# Mutations in a minibinder against PAP11

The target is probable plastid-lipid-associated protein 11, chloroplastic (PAP11), from Arabidopsis thaliana.

Target sequence: CSIFANPAQRAKRKLLELISEEDRGLRTQKDPKKRDEIVNAIESMTVIGRSSITTDDSLSATWRLLWTTEKEQLFIIEKAGLFGTTAGDVLQVIDVNKRILNNVITFPPDGVFFVRSDIDIASPQRVNFRFNSAVLRGKNWELPLPPFGKGWFENVYMDGEIRVAKDIRGDYLIVDRAPYNWTESFV

Starting minibinder sequence: DPEIETRLEQAKELLREAKELARQAKEEDRAGNYYEALLKYDRAIRELFWALFELEEALEQETDPSLREQLERLIKELEDKIREYMERAYQLWEKLS

Predicted starting complex, target first:
Amino acid sequence: CSIFANPAQRAKRKLLELISEEDRGLRTQKDPKKRDEIVNAIESMTVIGRSSITTDDSLSATWRLLWTTEKEQLFIIEKAGLFGTTAGDVLQVIDVNKRILNNVITFPPDGVFFVRSDIDIASPQRVNFRFNSAVLRGKNWELPLPPFGKGWFENVYMDGEIRVAKDIRGDYLIVDRAPYNWTESFV
Amino acid sequence: DPEIETRLEQAKELLREAKELARQAKEEDRAGNYYEALLKYDRAIRELFWALFELEEALEQETDPSLREQLERLIKELEDKIREYMERAYQLWEKLS
Repeated sequence: CSIFANPAQRAKRKLLELISEEDRGLRTQKDPKKRDEIVNAIESMTVIGRSSITTDDSLSATWRLLWTTEKEQLFIIEKAGLFGTTAGDVLQVIDVNKRILNNVITFPPDGVFFVRSDIDIASPQRVNFRFNSAVLRGKNWELPLPPFGKGWFENVYMDGEIRVAKDIRGDYLIVDRAPYNWTESFV
Repeated sequence: DPEIETRLEQAKELLREAKELARQAKEEDRAGNYYEALLKYDRAIRELFWALFELEEALEQETDPSLREQLERLIKELEDKIREYMERAYQLWEKLS
């Protein structure tokens, strides 16, 4: 019964509480103690998610950023003011069947940072990726990024609401399923 | 610190590229070649942005107060250049519209 939340639900709740006021990771960058607490909570989720398949069709979704340690993404979010805007939703749009992943940072009303990647499933929890292209675009400006690179990430926990991942660089990502679908037509 | 030195070297290279692109953009701008000027400003802004990233990462690790102050001044200067070039790029876009 949910009133006596099982250990997995308790660990998930603790993780979500720990990241809730971290401004998607911008505040965590300045607080190593908080980062360690969050990483410890991620390890609990990793144990819970051990042996699950996290690369099936349910991985196909529009995922919305809750928290990350990836410095480049956080830097783009933090510096949006230089381009006269603020970062909106930050997304990872995955389609396993089409083997694509789009990383998206929105900058309302019309701006977008967009990275297209090819992906392939390497194991029950690991996804390989290779960057194809990247652009940061607004109404009258564009900031292209290098279009190369490759790596992997592992979804160490995934359920109907959230996904927790680690990558080849040792960075972490926590996302939830957006209540909408994002499409390239906005680029 | 080897990591700080690596980041400063990367920033220095990006700044060198940005300075050359900005010089070329100003030359094209003066010559009335507004499309070419816009393209070079855009590239200069990109190089400045990633130089700024490397400098801020170096600042995170630097503990010497004098060096930290120097990095903070350079970071502010780069932000000002990005704003300046963005403003001119917008003006050029308007001319080409």

Every structure here is computed, and every binding outcome is inferred from those structures rather than measured.

## Mutant 1: I82Q and R83A

I82Q and R83A change neighbours on the binder's third helix, both of which only graze target L82. The mutations are predicted to compromise affinity severely, so the starting design remains the incumbent, the best so far.

The mutant has no reliable placement on the target. A polar glutamine may sit badly beside leucine, or alanine may be too short, but the two effects cannot be separated.

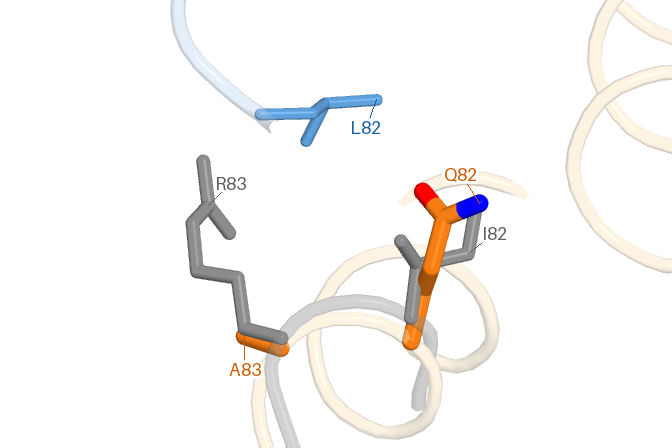
I82Q and R83A near target L82, with old side chains in gray, new ones in orange and target residues in blue. Each close-up shows one of several predicted models, with close polar atoms joined by dashes; only those that persist from model to model count as bonds in the text.

## Mutant 2: E79L

Binder E79, on helix 3, forms a salt bridge with target K79 and rests against target L82. As a variant of the incumbent, E79L is predicted to be a far weaker binder and is dropped.

No convincing complex emerges. Leucine could in principle preserve the nonpolar contact, but it cannot pair with lysine, which suggests that the charge matters.

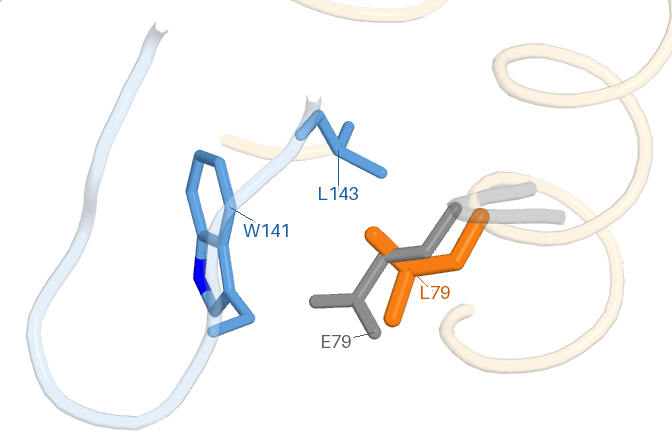
E79L with target W141 and L143, the old binder superimposed on the new pose.

## Mutant 3: F49L and R83A

F49L replaces a ring on binder helix 2 that nestles among target F75, I76, K79 and F83, while R83A trims the arginine that brushes target L82. The sequence containing both is expected to bind much more loosely, and the incumbent stands.

The docking is too uncertain to read contacts from. Leucine may cover this hydrophobic patch less fully than phenylalanine, though R83A could also be responsible.

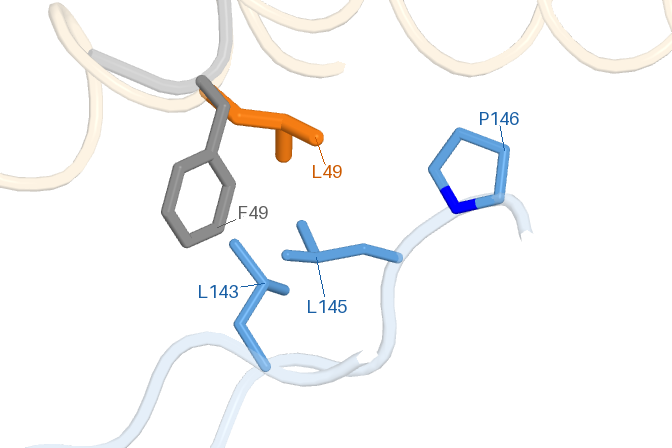
F49L with target L143, L145 and P146, the old binder superimposed on the new pose.

## Mutant 4: E79R and R83A

E79R reverses the binder charge that pairs with target K79, and R83A shortens the side chain near target L82. In the prediction, this variant seems to bind far less strongly than the incumbent, and it is set aside.

The binder finds no dependable orientation. Arginine would probably repel the target lysine, consistent with a need for the salt bridge, but its effect is not isolated here.

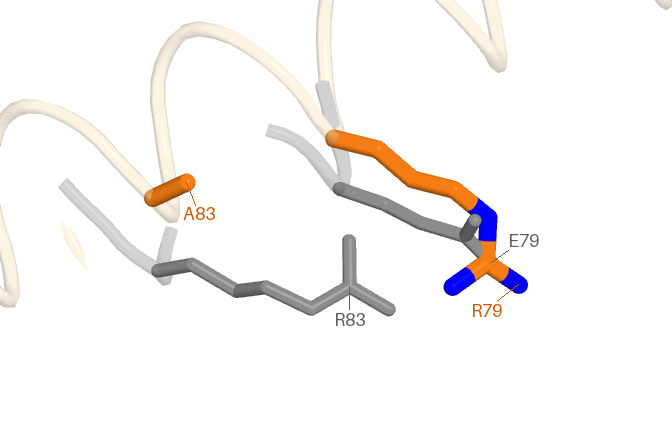
E79R and R83A, the old binder superimposed on the new pose.

## Mutant 5: F49M and R83A

F49M puts a flexible side chain where the binder's ring meets target F75, I76, K79 and F83, again alongside R83A near target L82. Our model estimates that the pair greatly diminishes binding, so neither is kept.

The resulting pose cannot be trusted. Methionine, like leucine, may be a poor substitute for a flat aromatic face. However, both F49 mutants carry R83A, which could account for either loss.

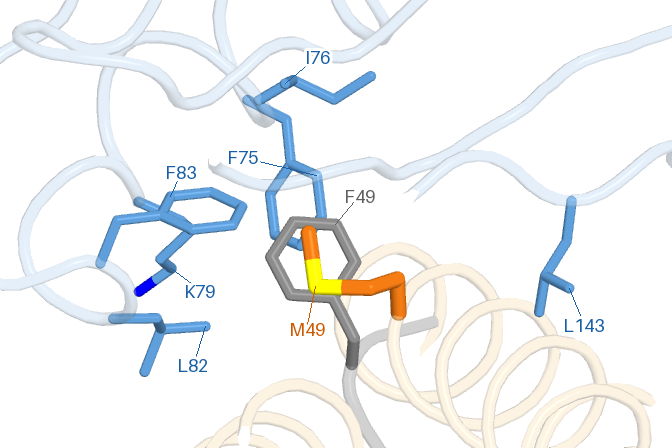
F49M with target F75, I76, K79, L82, F83 and L143.

## Mutant 6: D42V

Binder D42, on helix 2, makes only glancing contact with target E142, L143 and P144. With D42V, the binder's predicted hold on the target tightens, and this mutant becomes the incumbent.

V42 packs against L143, on a target strand, and the pose shifts. Binder L38 also reaches L143 and binder I82 meets target F83, while binder M86 and Y90 leave target W141 and N140, respectively. Valine probably helps by giving the leucine a nonpolar partner and removing a negative charge near target E142.

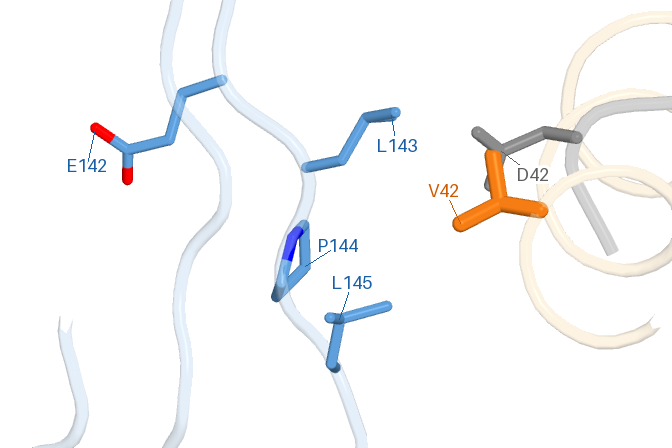
D42V with target E142, L143, P144 and L145.

## Mutant 7: E79W

E79W puts a bulky indole in place of the binder glutamate that pairs with target K79 and touches target L82. The mutation heavily compromises computed affinity, leaving the D42V design as incumbent.

No well-defined complex results. Aliphatic, basic and aromatic replacements have all fared badly, and the simplest reading is that each sacrifices the salt bridge.

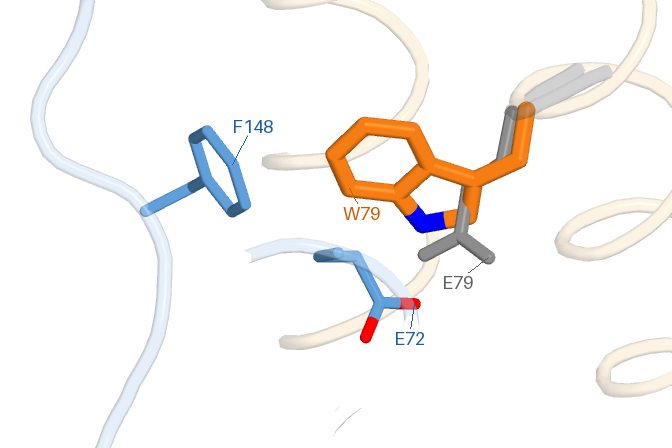
E79W with target E72 and F148, the old binder superimposed on the new pose.

## Mutant 8: R46V

Binder R46 lies a helical turn from V42 and just skims target P146. As a variant of the incumbent, R46V is predicted to be a stronger binder and is carried forward with D42V.

V46 itself only brushes target L136 and L145, and the clearer changes lie elsewhere. Binder Y35 settles against target W141 and hydrogen-bonds to the backbone of target E142. Binder L38 moves from target L143 to W141, which binder W93 releases. Removing a long, charged side chain may let helix 2 sit better against this largely nonpolar surface.

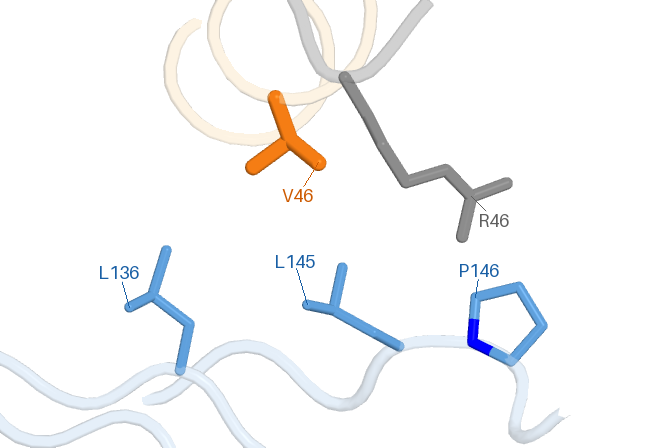
R46V with target L136, L145 and P146.

## Mutant 9: W93E

Binder W93, near the end of helix 3, lies against K139 in a target loop and hydrogen-bonds to its backbone. As modelled, the W93E variant seems to bind about as strongly as the incumbent, which stays.

E93 keeps those interactions, packs against and hydrogen-bonds to target W141, and adds a backbone hydrogen bond with target N140. Binder Y90 gains a hydrogen bond to the backbone of target F83, while binder Y35 loses its own to target E142. That loss, or the cost of partly burying a charge, may cancel the gains.

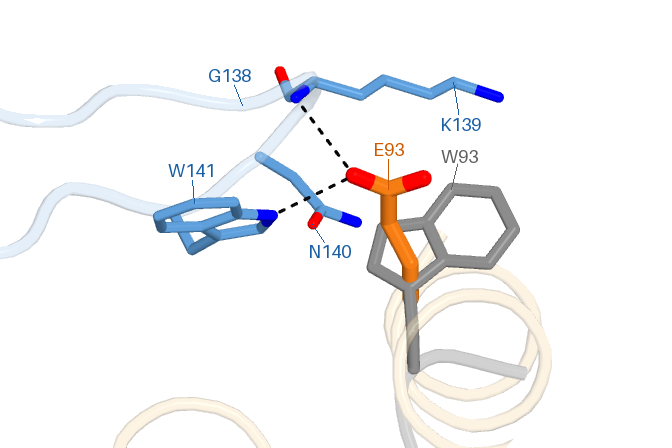
W93E with target G138, K139, N140 and W141.

## Mutant 10: R43M

Binder R43, on helix 2, leans on target L143. Our model estimates that R43M diminishes binding, so the arginine is retained.

Methionine still touches L143, but binder L39 loses contact with target W141, and binder Y35 and W93 lose their hydrogen bonds to the target backbone. Arginine may help position the binder along this stretch, although the local contact does not explain the difference.

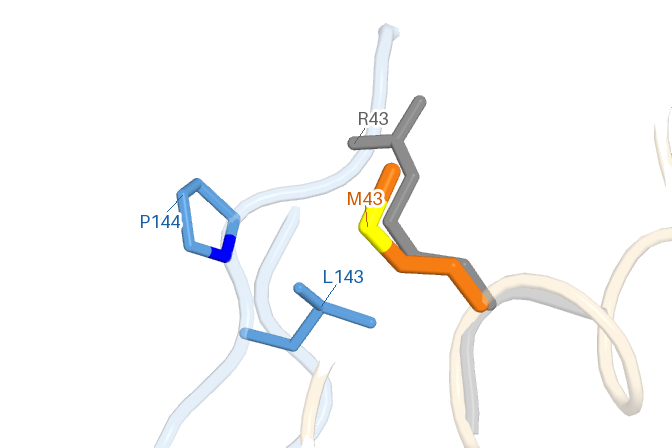
R43M with target L143 and P144.

## Mutant 11: W93P

W93P removes the binder indole that contacts target K139 and bonds to its backbone. The sequence containing it is predicted to bind with essentially unchanged tightness and is not adopted.

P93 makes no persistent contact with the target, while binder R43 gains a hydrogen bond to the backbone of target P144. The tryptophan appears dispensable, and proline, usually disruptive in a helix, is perhaps tolerated because the chain ends soon afterwards.

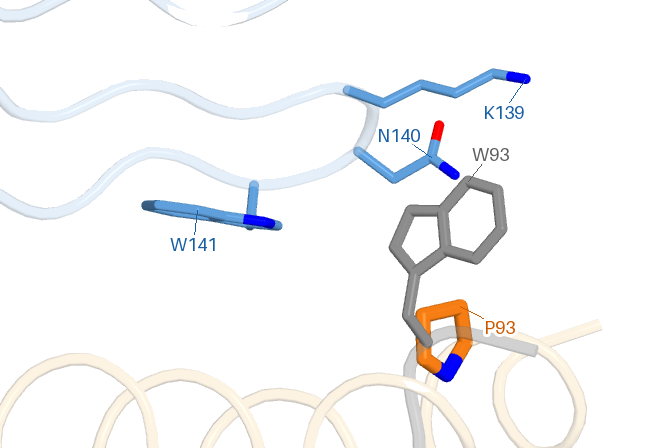
W93P with target K139, N140 and W141.

## Mutant 12: W93Q

W93Q substitutes a neutral amide for the same binder tryptophan at target K139. With it, the computed hold on the target tightens slightly, and W93Q joins D42V and R46V in the incumbent.

Q93 lies against target K139 and W141, hydrogen-bonds to W141 and makes a backbone hydrogen bond with target N140, though the bond to K139 is gone. Binder Y90 now touches target F83 and bonds to its backbone. Glutamate makes similar contacts, so glutamine's small edge may come from making them without a charge.

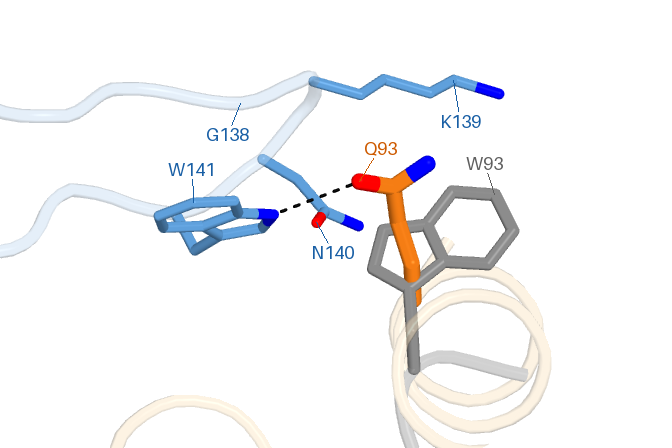
W93Q with target G138, K139, N140 and W141.

## Mutant 13: Y90L

Binder Y90, on helix 3, rests on target F83 and hydrogen-bonds to its backbone. The Y90L mutation is predicted to spare affinity without improving it, and the incumbent stays.

L90 has no lasting target contact. Elsewhere, binder E60 gains a salt bridge with target K30, while binder E56 approaches the like charge of target E78. Either the tyrosine contributes little or these changes balance its loss.

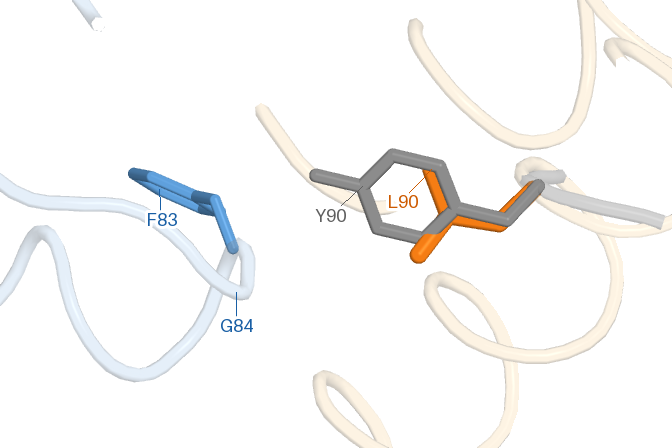
Y90L with target F83 and G84.

## Mutant 14: E56I

Binder E56, on helix 2, lies against target F75 and forms a salt bridge with target K79. As a variant of the incumbent, E56I is expected to be about as effective a binder and is not taken forward.

I56 keeps the F75 contact, and binder L39 picks up target L143. Nonpolar packing may make up for the missing salt bridge, particularly since binder E79 remains available to pair with the lysine.

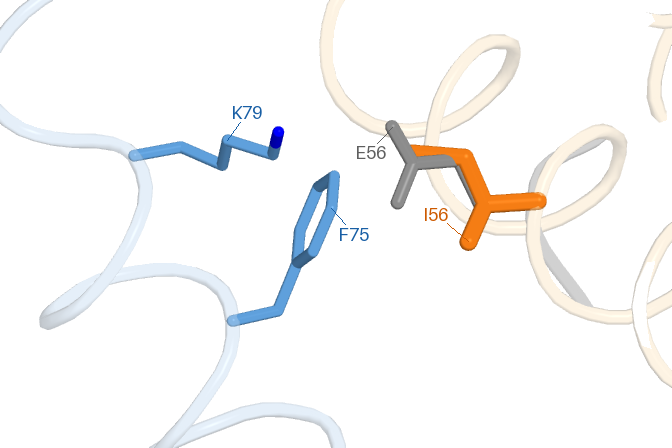
E56I with target F75 and K79.

## The resulting design

The best design overall carries D42V, R46V and W93Q. It is predicted to bind far better than the start, with a confidently modelled interface.

Final sequence: DPEIETRLEQAKELLREAKELARQAKEEDRAGNYYEALLKYVRAIVELFWALFELEEALEQETDPSLREQLERLIKELEDKIREYMERAYQLQEKLS

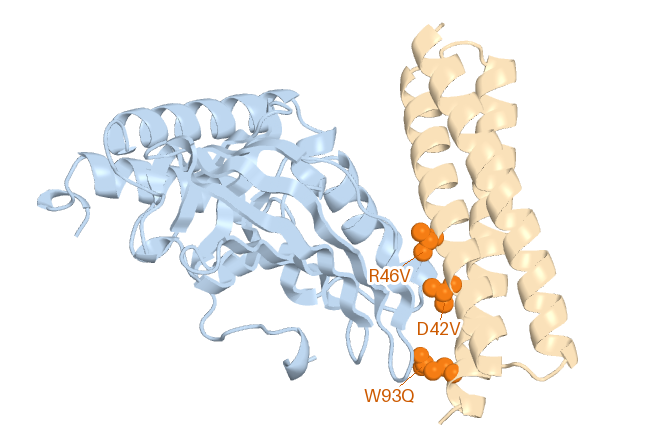
The final complex, with the target pale blue, the binder pale orange and the side chains of D42V, R46V and W93Q as orange spheres.

## What PAP11 wants from a binder

The predictions favor an aromatic core against the target's helical surface. Binder F49, W50 and F53 together cover target E72, F75, I76 and F83, flanked by binder I45, L52, I82 and M86. Acidic residues meet the nearby lysines, binder E57 pairing with target K71 and binder E79 with target K79. E79 has the clearest case for being kept, whereas position 56 also accepts isoleucine.

Around target W141 and L143, the predictions favor nonpolar packing from binder Y35, L38, L39 and V42, with valine preferred to the original charged residues at 42 and 46. That preference does not extend to binder position 43, where arginine does better than methionine. Positions 90 and 93 are tolerant, with a slight preference for glutamine at 93.

The changes to avoid are removing the binder's acid at 79, restoring D42 or R46, and introducing M43. Binder F49, I82 and R83 are also best left alone, although the predicted losses there come only from paired mutations.